The target is a phage head-tail adapter protein from Hyphomicrobiales, or possibly one domain of it.

Target sequence: MRAGAKSLHPGRLTKVVTLERAATAPSGDTVWTADGTLRAGIEPVGAGERELAGHVEGTATHRILLNGRAAVTSRDRLVLGDRRFRILAAYDPDETGRWLVCLVEEASR

Starting nanobody, numbered sequentially along the chain: QVQLQESGGGLVQAGGSLRLSCAASGSTSGIKSMGWYRQAPGKQREFVAISVGGIRLYAGSVKGRFTISRDNAKNTVYLQMNSLEPEDTAVYYCNVKVNKQEYWGQGTQVTVSA

Predicted starting complex, target first:
Amino acid sequence: MRAGAKSLHPGRLTKVVTLERAATAPSGDTVWTADGTLRAGIEPVGAGERELAGHVEGTATHRILLNGRAAVTSRDRLVLGDRRFRILAAYDPDETGRWLVCLVEEASR
Amino acid sequence: QVQLQESGGGLVQAGGSLRLSCAASGSTSGIKSMGWYRQAPGKQREFVAISVGGIRLYAGSVKGRFTISRDNAKNTVYLQMNSLEPEDTAVYYCNVKVNKQEYWGQGTQVTVSA
Repeated sequence: MRAGAKSLHPGRLTKVVTLERAATAPSGDTVWTADGTLRAGIEPVGAGERELAGHVEGTATHRILLNGRAAVTSRDRLVLGDRRFRILAAYDPDETGRWLVCLVEEASR
Repeated sequence: QVQLQESGGGLVQAGGSLRLSCAASGSTSGIKSMGWYRQAPGKQREFVAISVGGIRLYAGSVKGRFTISRDNAKNTVYLQMNSLEPEDTAVYYCNVKVNKQEYWGQGTQVTVSA
């Protein structure tokens, strides 16, 4: 299945996730600070996404579709309620700059 | 057999830019993917970017700063590296997949000074 063309529209962004930035406390512990919310489409990875993920470290569990202007980095995570998603890799699904797909790993616990 | 020739590495100050090139020659019919990995001293080789099936996939740490592009007529892949940081210092390796075979370049050193 060709990535993205028939499935790229704002109606797919049915969830609101919190963008959290990592910071280091004086104790040396990681502290997560919310830095806004993003509308997101969250779907389990299929066979095609698992093949792409074979090029990266980690185990992709989901793909998260975001607005192309979303400024996420590998130090950030996306949060939906109690669910935490680590960002493994990203791509522009139709090369228009309007969309960003993140391949993510959900924390197992 | 496929031979890979990388170029474009060097020493640059933080905030600077470099453009890496990798040209594939030999039995290059059916190239599936072309991309870049890197390895810093004492660390495992890590994914940077790959062009496969019309998709340009990036590691999160380089997304927005690095751009992969490909000239299919020349069987050449490029990596434009902007806003370089000292953490980007590594040997960068070209990687090409043709049929069921994977090929690696010999690597080009990129050094980013503070």

All structures and binding effects described here are computed, not measured.

The first round makes the replacement R56H in the binder's CDR2, where the arginine only grazes target residues A90, Y91, D92 and E95. On this prediction, R56H would make binding weaker. The variant has no reliable docked arrangement. Histidine is shorter and mostly uncharged, so it may be a poorer neighbor for the two acidic residues. The starting design remains the baseline.

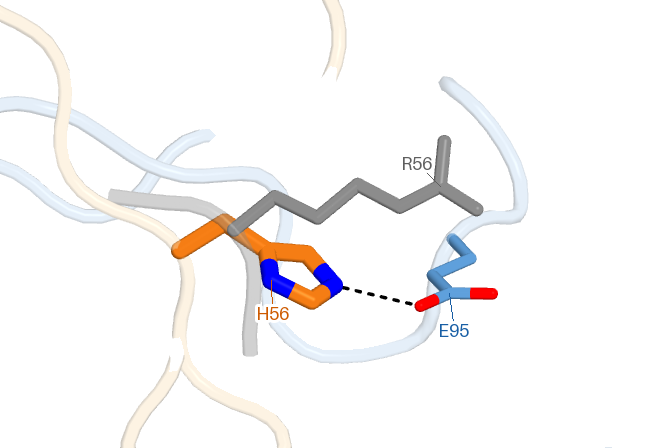
R56H near target E95, with the old side chain in gray, the new one in orange and the target in blue. Dashes in these pictures mark polar contacts in a single prediction; the description keeps to bonds found in a majority of the models.

Round two tries I50T in CDR2, where the isoleucine rests against H55, a helical residue of the target. Swapping in threonine is predicted to leave the nanobody a stronger binder. T50 still lies against H55, so the contacts alone do not explain the gain. A smaller side chain with a hydroxyl group may sit more comfortably beside the partly polar histidine ring. I50T enters the baseline.

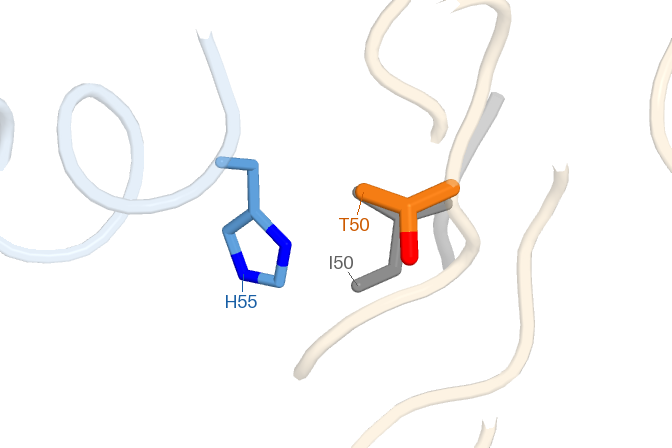
I50T beside target H55.

Round three combines G54R and I55W in CDR2. The binder's G54 just brushes target E95, while its I55 nestles against target L52 and Y91. In the model, the pair seems to diminish affinity greatly. No convincing complex forms. Both replacements add considerable bulk to adjacent loop positions and may crowd the interface, but their effects cannot be separated. Neither is kept.

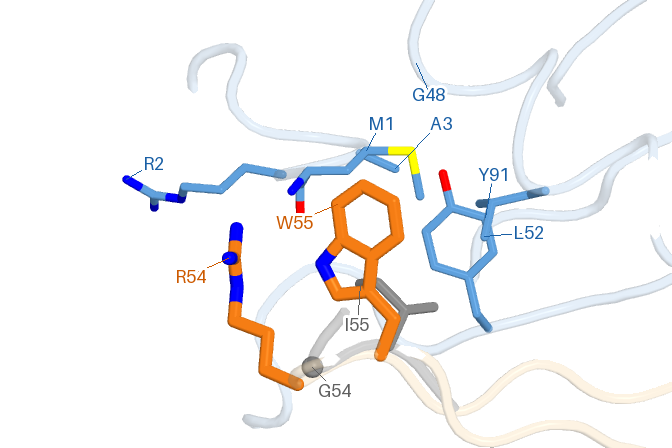
G54R and I55W laid onto the earlier design's pose, with target M1, R2, A3, G48, L52 and Y91.

Round four tests G54K alone, at the same glycine on the fringe of target E95. The prediction is that G54K would make binding weaker. The lysine also only skims E95 and forms no salt bridge. Elsewhere, binder V52 gains contact with target L52, and binder K63 loses contact with target L100. Glycine allows backbone angles that other residues resist, so giving it a side chain may reshape the loop. The baseline keeps G54.

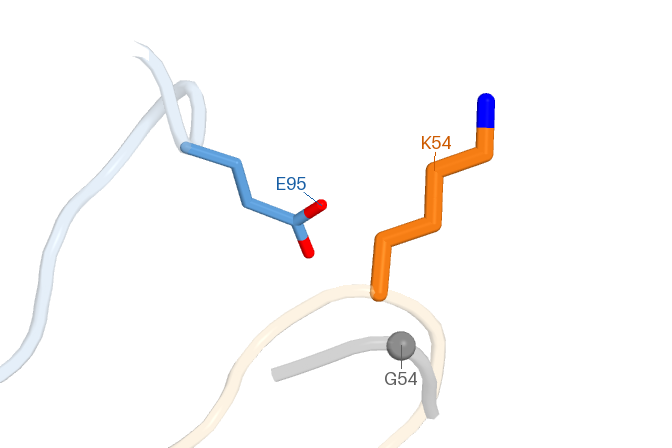
G54K near target E95.

Round five returns to R56H, now on the baseline containing T50, where the arginine forms a salt bridge with target E95. Swapping in histidine is expected to leave the nanobody a much weaker binder. Again the variant cannot be placed reliably on the target. Histidine lacks the reach and steady charge for this ion pair, which may be why the penalty is larger than in round one. R56 stays.

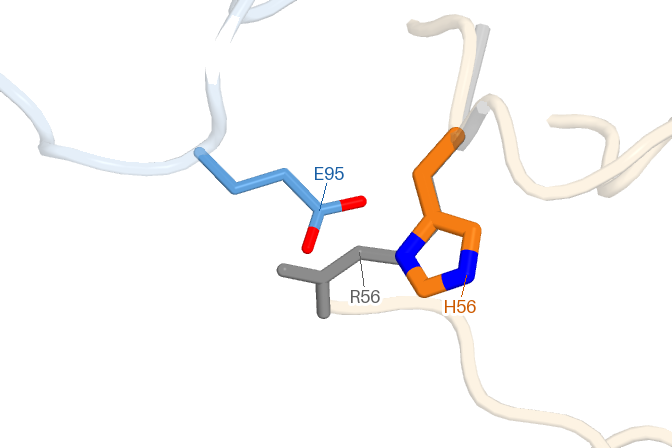
R56H beside target E95, on the baseline containing T50.

Round six moves to CDR3 with K97N, replacing a lysine that lies against target H55. K97N seems to diminish predicted affinity sharply. The model finds no dependable binding mode. Lysine offers a flexible hydrocarbon stretch that can lie along a ring, and the shorter, neutral asparagine probably cannot supply that contact. The baseline is unchanged.

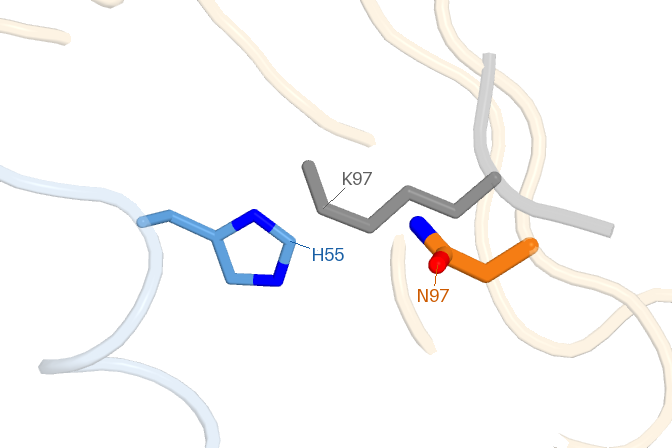
K97N beside target H55.

Round seven makes L57G in CDR2. This leucine fits among target L52, on a helix, and A89 and Y91, on a strand. On this prediction, L57G would make binding far weaker. No well-defined complex remains. Glycine removes the whole side chain, presumably leaving a hydrophobic patch unfilled and loosening the binder's backbone as well. L57 is retained.

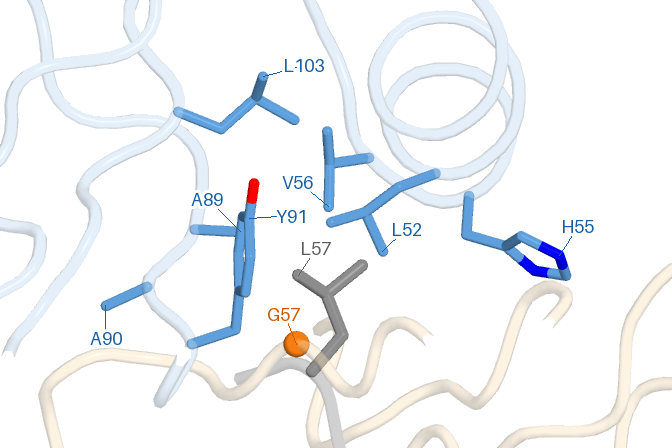
L57G among target L52, H55, V56, A89, A90, Y91 and L103.

Round eight pairs S33T in CDR1 with K97R in CDR3. The serine is at the margin of target H55, and the lysine presses against that same histidine. Swapping in both is predicted to leave the nanobody a far weaker binder. The variant has no trustworthy placement. Each replacement is conservative but adds volume near H55, so crowding is possible, although this round cannot assign the loss to either. Both are set aside.

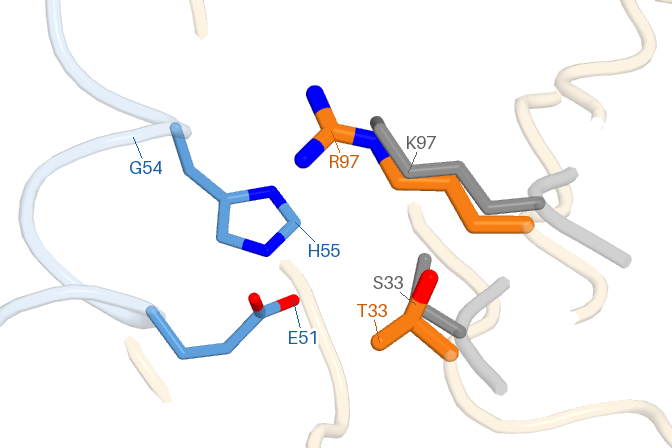
S33T and K97R near target E51, G54 and H55.

Round nine tries R56K, at the arginine that pairs with target E95. In the calculation, R56K seems to diminish affinity. The docking is again uncertain. Lysine keeps the positive charge, but it is a little shorter and lacks the flat guanidinium group that can donate several hydrogen bonds. Together with the histidine results, this suggests that arginine's shape matters here as well as its charge. The baseline keeps R56.

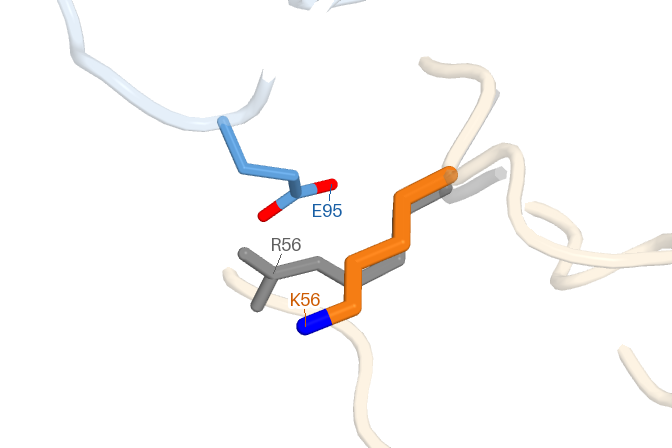
R56K beside target E95.

Round ten tests L57I, at the leucine seated among target L52, A89 and Y91. The model indicates that L57I would make binding much weaker. It yields no credible bound structure. Isoleucine matches leucine in size and is similarly hydrophobic, but it branches one carbon closer to the backbone. Taken with the glycine result, this implies that the patch needs filling with a particular shape. L57 stays.

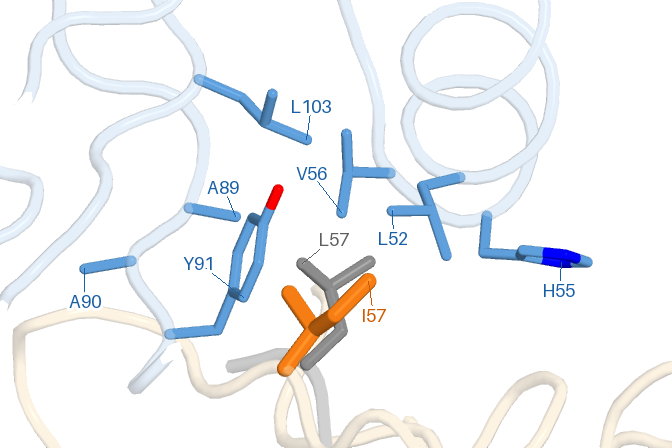
L57I among target L52, H55, V56, A89, A90, Y91 and L103.

Round eleven combines V52I in CDR2 with K97R in CDR3. The valine makes only glancing contact with target E51, L52 and H55, and the lysine lies against H55. Swapping in this pair is expected to leave the nanobody a stronger binder. I52 now rests against target E51, and R97 preserves the contact with H55. Isoleucine's extra carbon may close a small gap to the helix, while arginine remains long and positively charged, but neither can be credited alone. Arginine is evidently tolerated at 97 in this setting, which casts suspicion on S33T, or its combination with K97R, in round eight. Both V52I and K97R join the baseline.

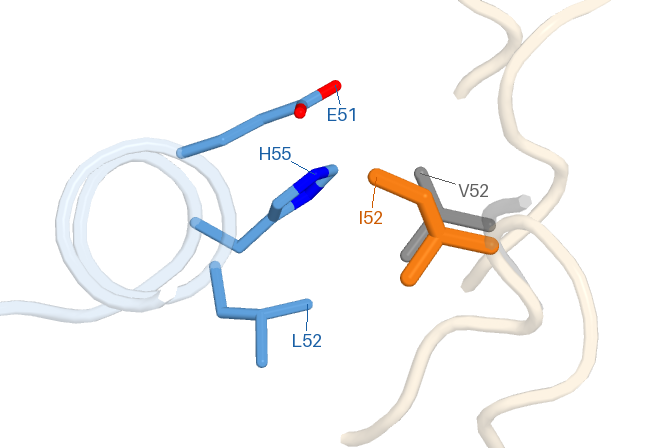
V52I beside target E51, L52 and H55.

Round twelve makes R97Y, replacing the arginine now lying against target H55. R97Y seems to diminish computed affinity greatly. The variant settles into no reliable complex. An aromatic ring can in principle stack with histidine, but tyrosine is rigid and uncharged and probably cannot follow the path taken by lysine or arginine. R97 remains.

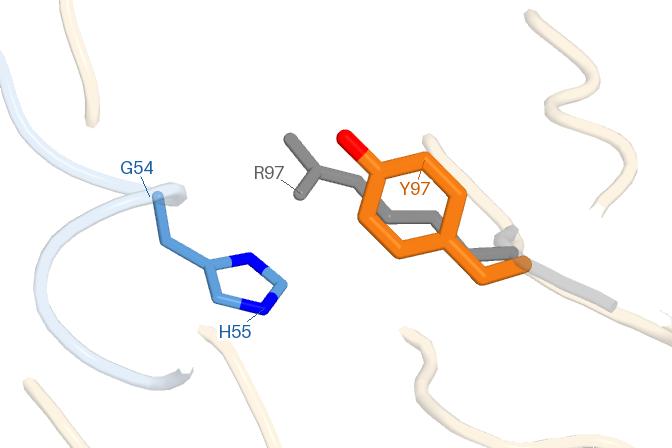
R97Y laid onto the earlier design's pose, with target G54 and H55.

Round thirteen tries R97N at the same point of contact with target H55. On this prediction, R97N would make binding far weaker. N97 makes no lasting contact with the target, and the binder's framework residue F47 loses a backbone hydrogen bond to target E57. As in round six, asparagine appears too short, and the effect seems to spread to another part of the interface. The baseline stands.

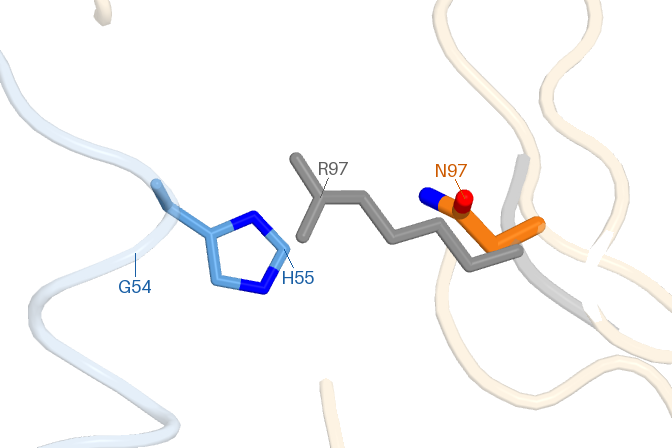
R97N near target G54 and H55.

Round fourteen makes Y58I in CDR2, where the tyrosine forms a backbone-to-backbone hydrogen bond with A90 on a target strand. Swapping in isoleucine is predicted to leave the nanobody a much stronger binder. I58 keeps that bond and adds close nonpolar contact with A90. Binder K63 gains a hydrogen bond to the backbone of target V72, while binder R56 loses its salt bridge with target E95. Isoleucine favors an extended backbone, and its compact side chain may fit against alanine better than a tyrosine ring does. The salt bridge is apparently not essential in this arrangement. Y58I is carried forward.

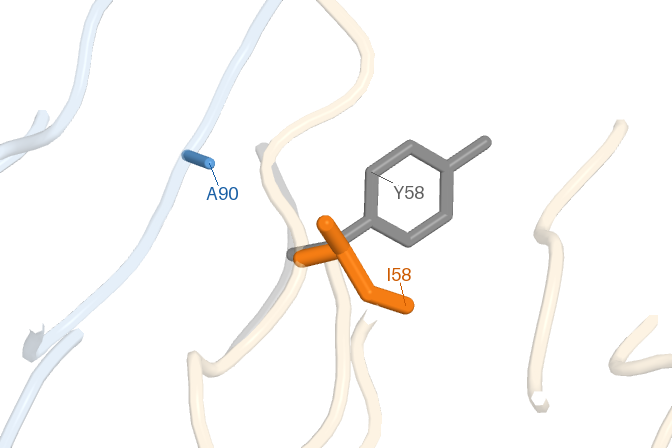
Y58I beside target A90.

Round fifteen tests R97S, again at the arginine resting on target H55. In the model, R97S seems to diminish affinity severely. S97 has no persistent contact with the target, and binder I58 loses its packing against target A90. Serine probably falls short of the histidine, as asparagine does, and the binder may then sit less snugly along the strand. R97 is kept.

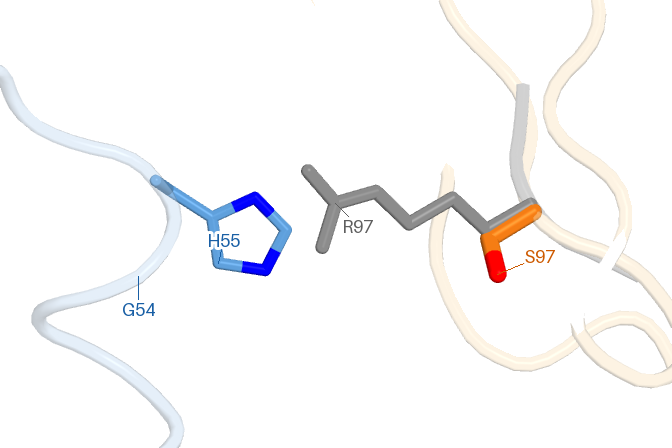
R97S near target G54 and H55.

Round sixteen pairs T50V with L57Q in CDR2. The threonine touches target H55, and the leucine sits among target L52, A89 and Y91. On this prediction, the pair would make binding far weaker. No dependable complex emerges. Glutamine brings a polar amide to a hydrophobic patch that has already proved selective, while valine removes the hydroxyl beside H55. L57Q is a plausible cause, but the two are not tested separately. Neither is adopted.

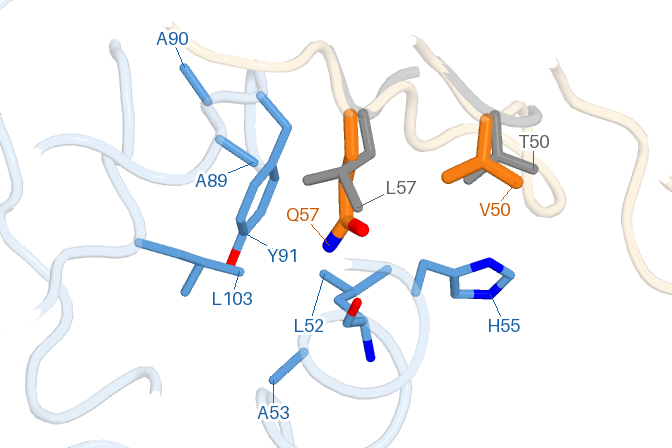
T50V and L57Q laid onto the earlier design's pose, with target L52, A53, H55, A89, A90, Y91 and L103.

The best design is therefore the one from round fourteen, carrying I50T, V52I, Y58I and K97R. It is predicted to bind far better than the starting nanobody, and its interface is modelled with confidence.

Final sequence: QVQLQESGGGLVQAGGSLRLSCAASGSTSGIKSMGWYRQAPGKQREFVATSIGGIRLIAGSVKGRFTISRDNAKNTVYLQMNSLEPEDTAVYYCNVRVNKQEYWGQGTQVTVSA

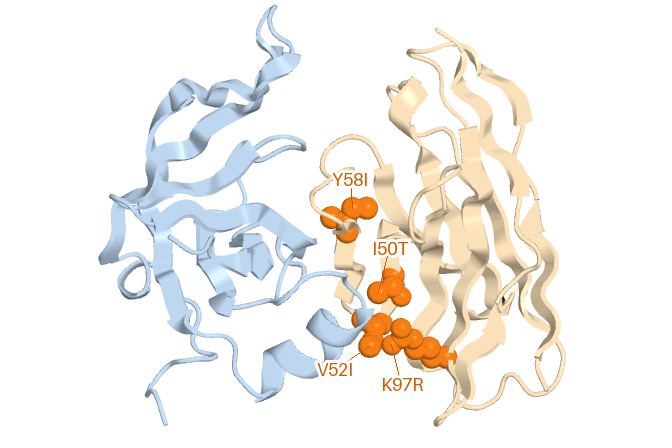
The final complex, with the target in pale blue, the binder in pale orange and the side chains that differ from the start as orange spheres.

The predictions favor a binder that surrounds target H55. Binder F47, T50 and R97 lie against it, and binder Y37 hydrogen-bonds to its backbone. Position 50 does better with small, polar threonine than with isoleucine. Position 97 calls for a long, flexible, positive side chain, either arginine or lysine, and fares poorly with asparagine, serine or tyrosine. Nearby, target E51 takes a salt bridge from binder K32 and nonpolar contact from binder I52.

The hydrophobic patch of target L52, A89 and Y91 favors leucine at binder position 57, with binder I55 alongside, reaching target L52, Y91 and P93. Along the target strand, the models favor backbone pairing of binder G60 with target L88 and of binder I58 with target A90, where compact isoleucine does much better than tyrosine. Binder K63 extends this edge, touching target A90 and L100 and bonding to the backbone of target V72 and S74.

The predictions also favor keeping glycine at binder position 54 and arginine at 56, even though the final model lacks the arginine's salt bridge. They argue against adding bulk at 54, removing or rebranching the side chain at 57, and shortening the one at 97. The pairs G54R with I55W, S33T with K97R, and T50V with L57Q are also best avoided, with the individual contributions unresolved.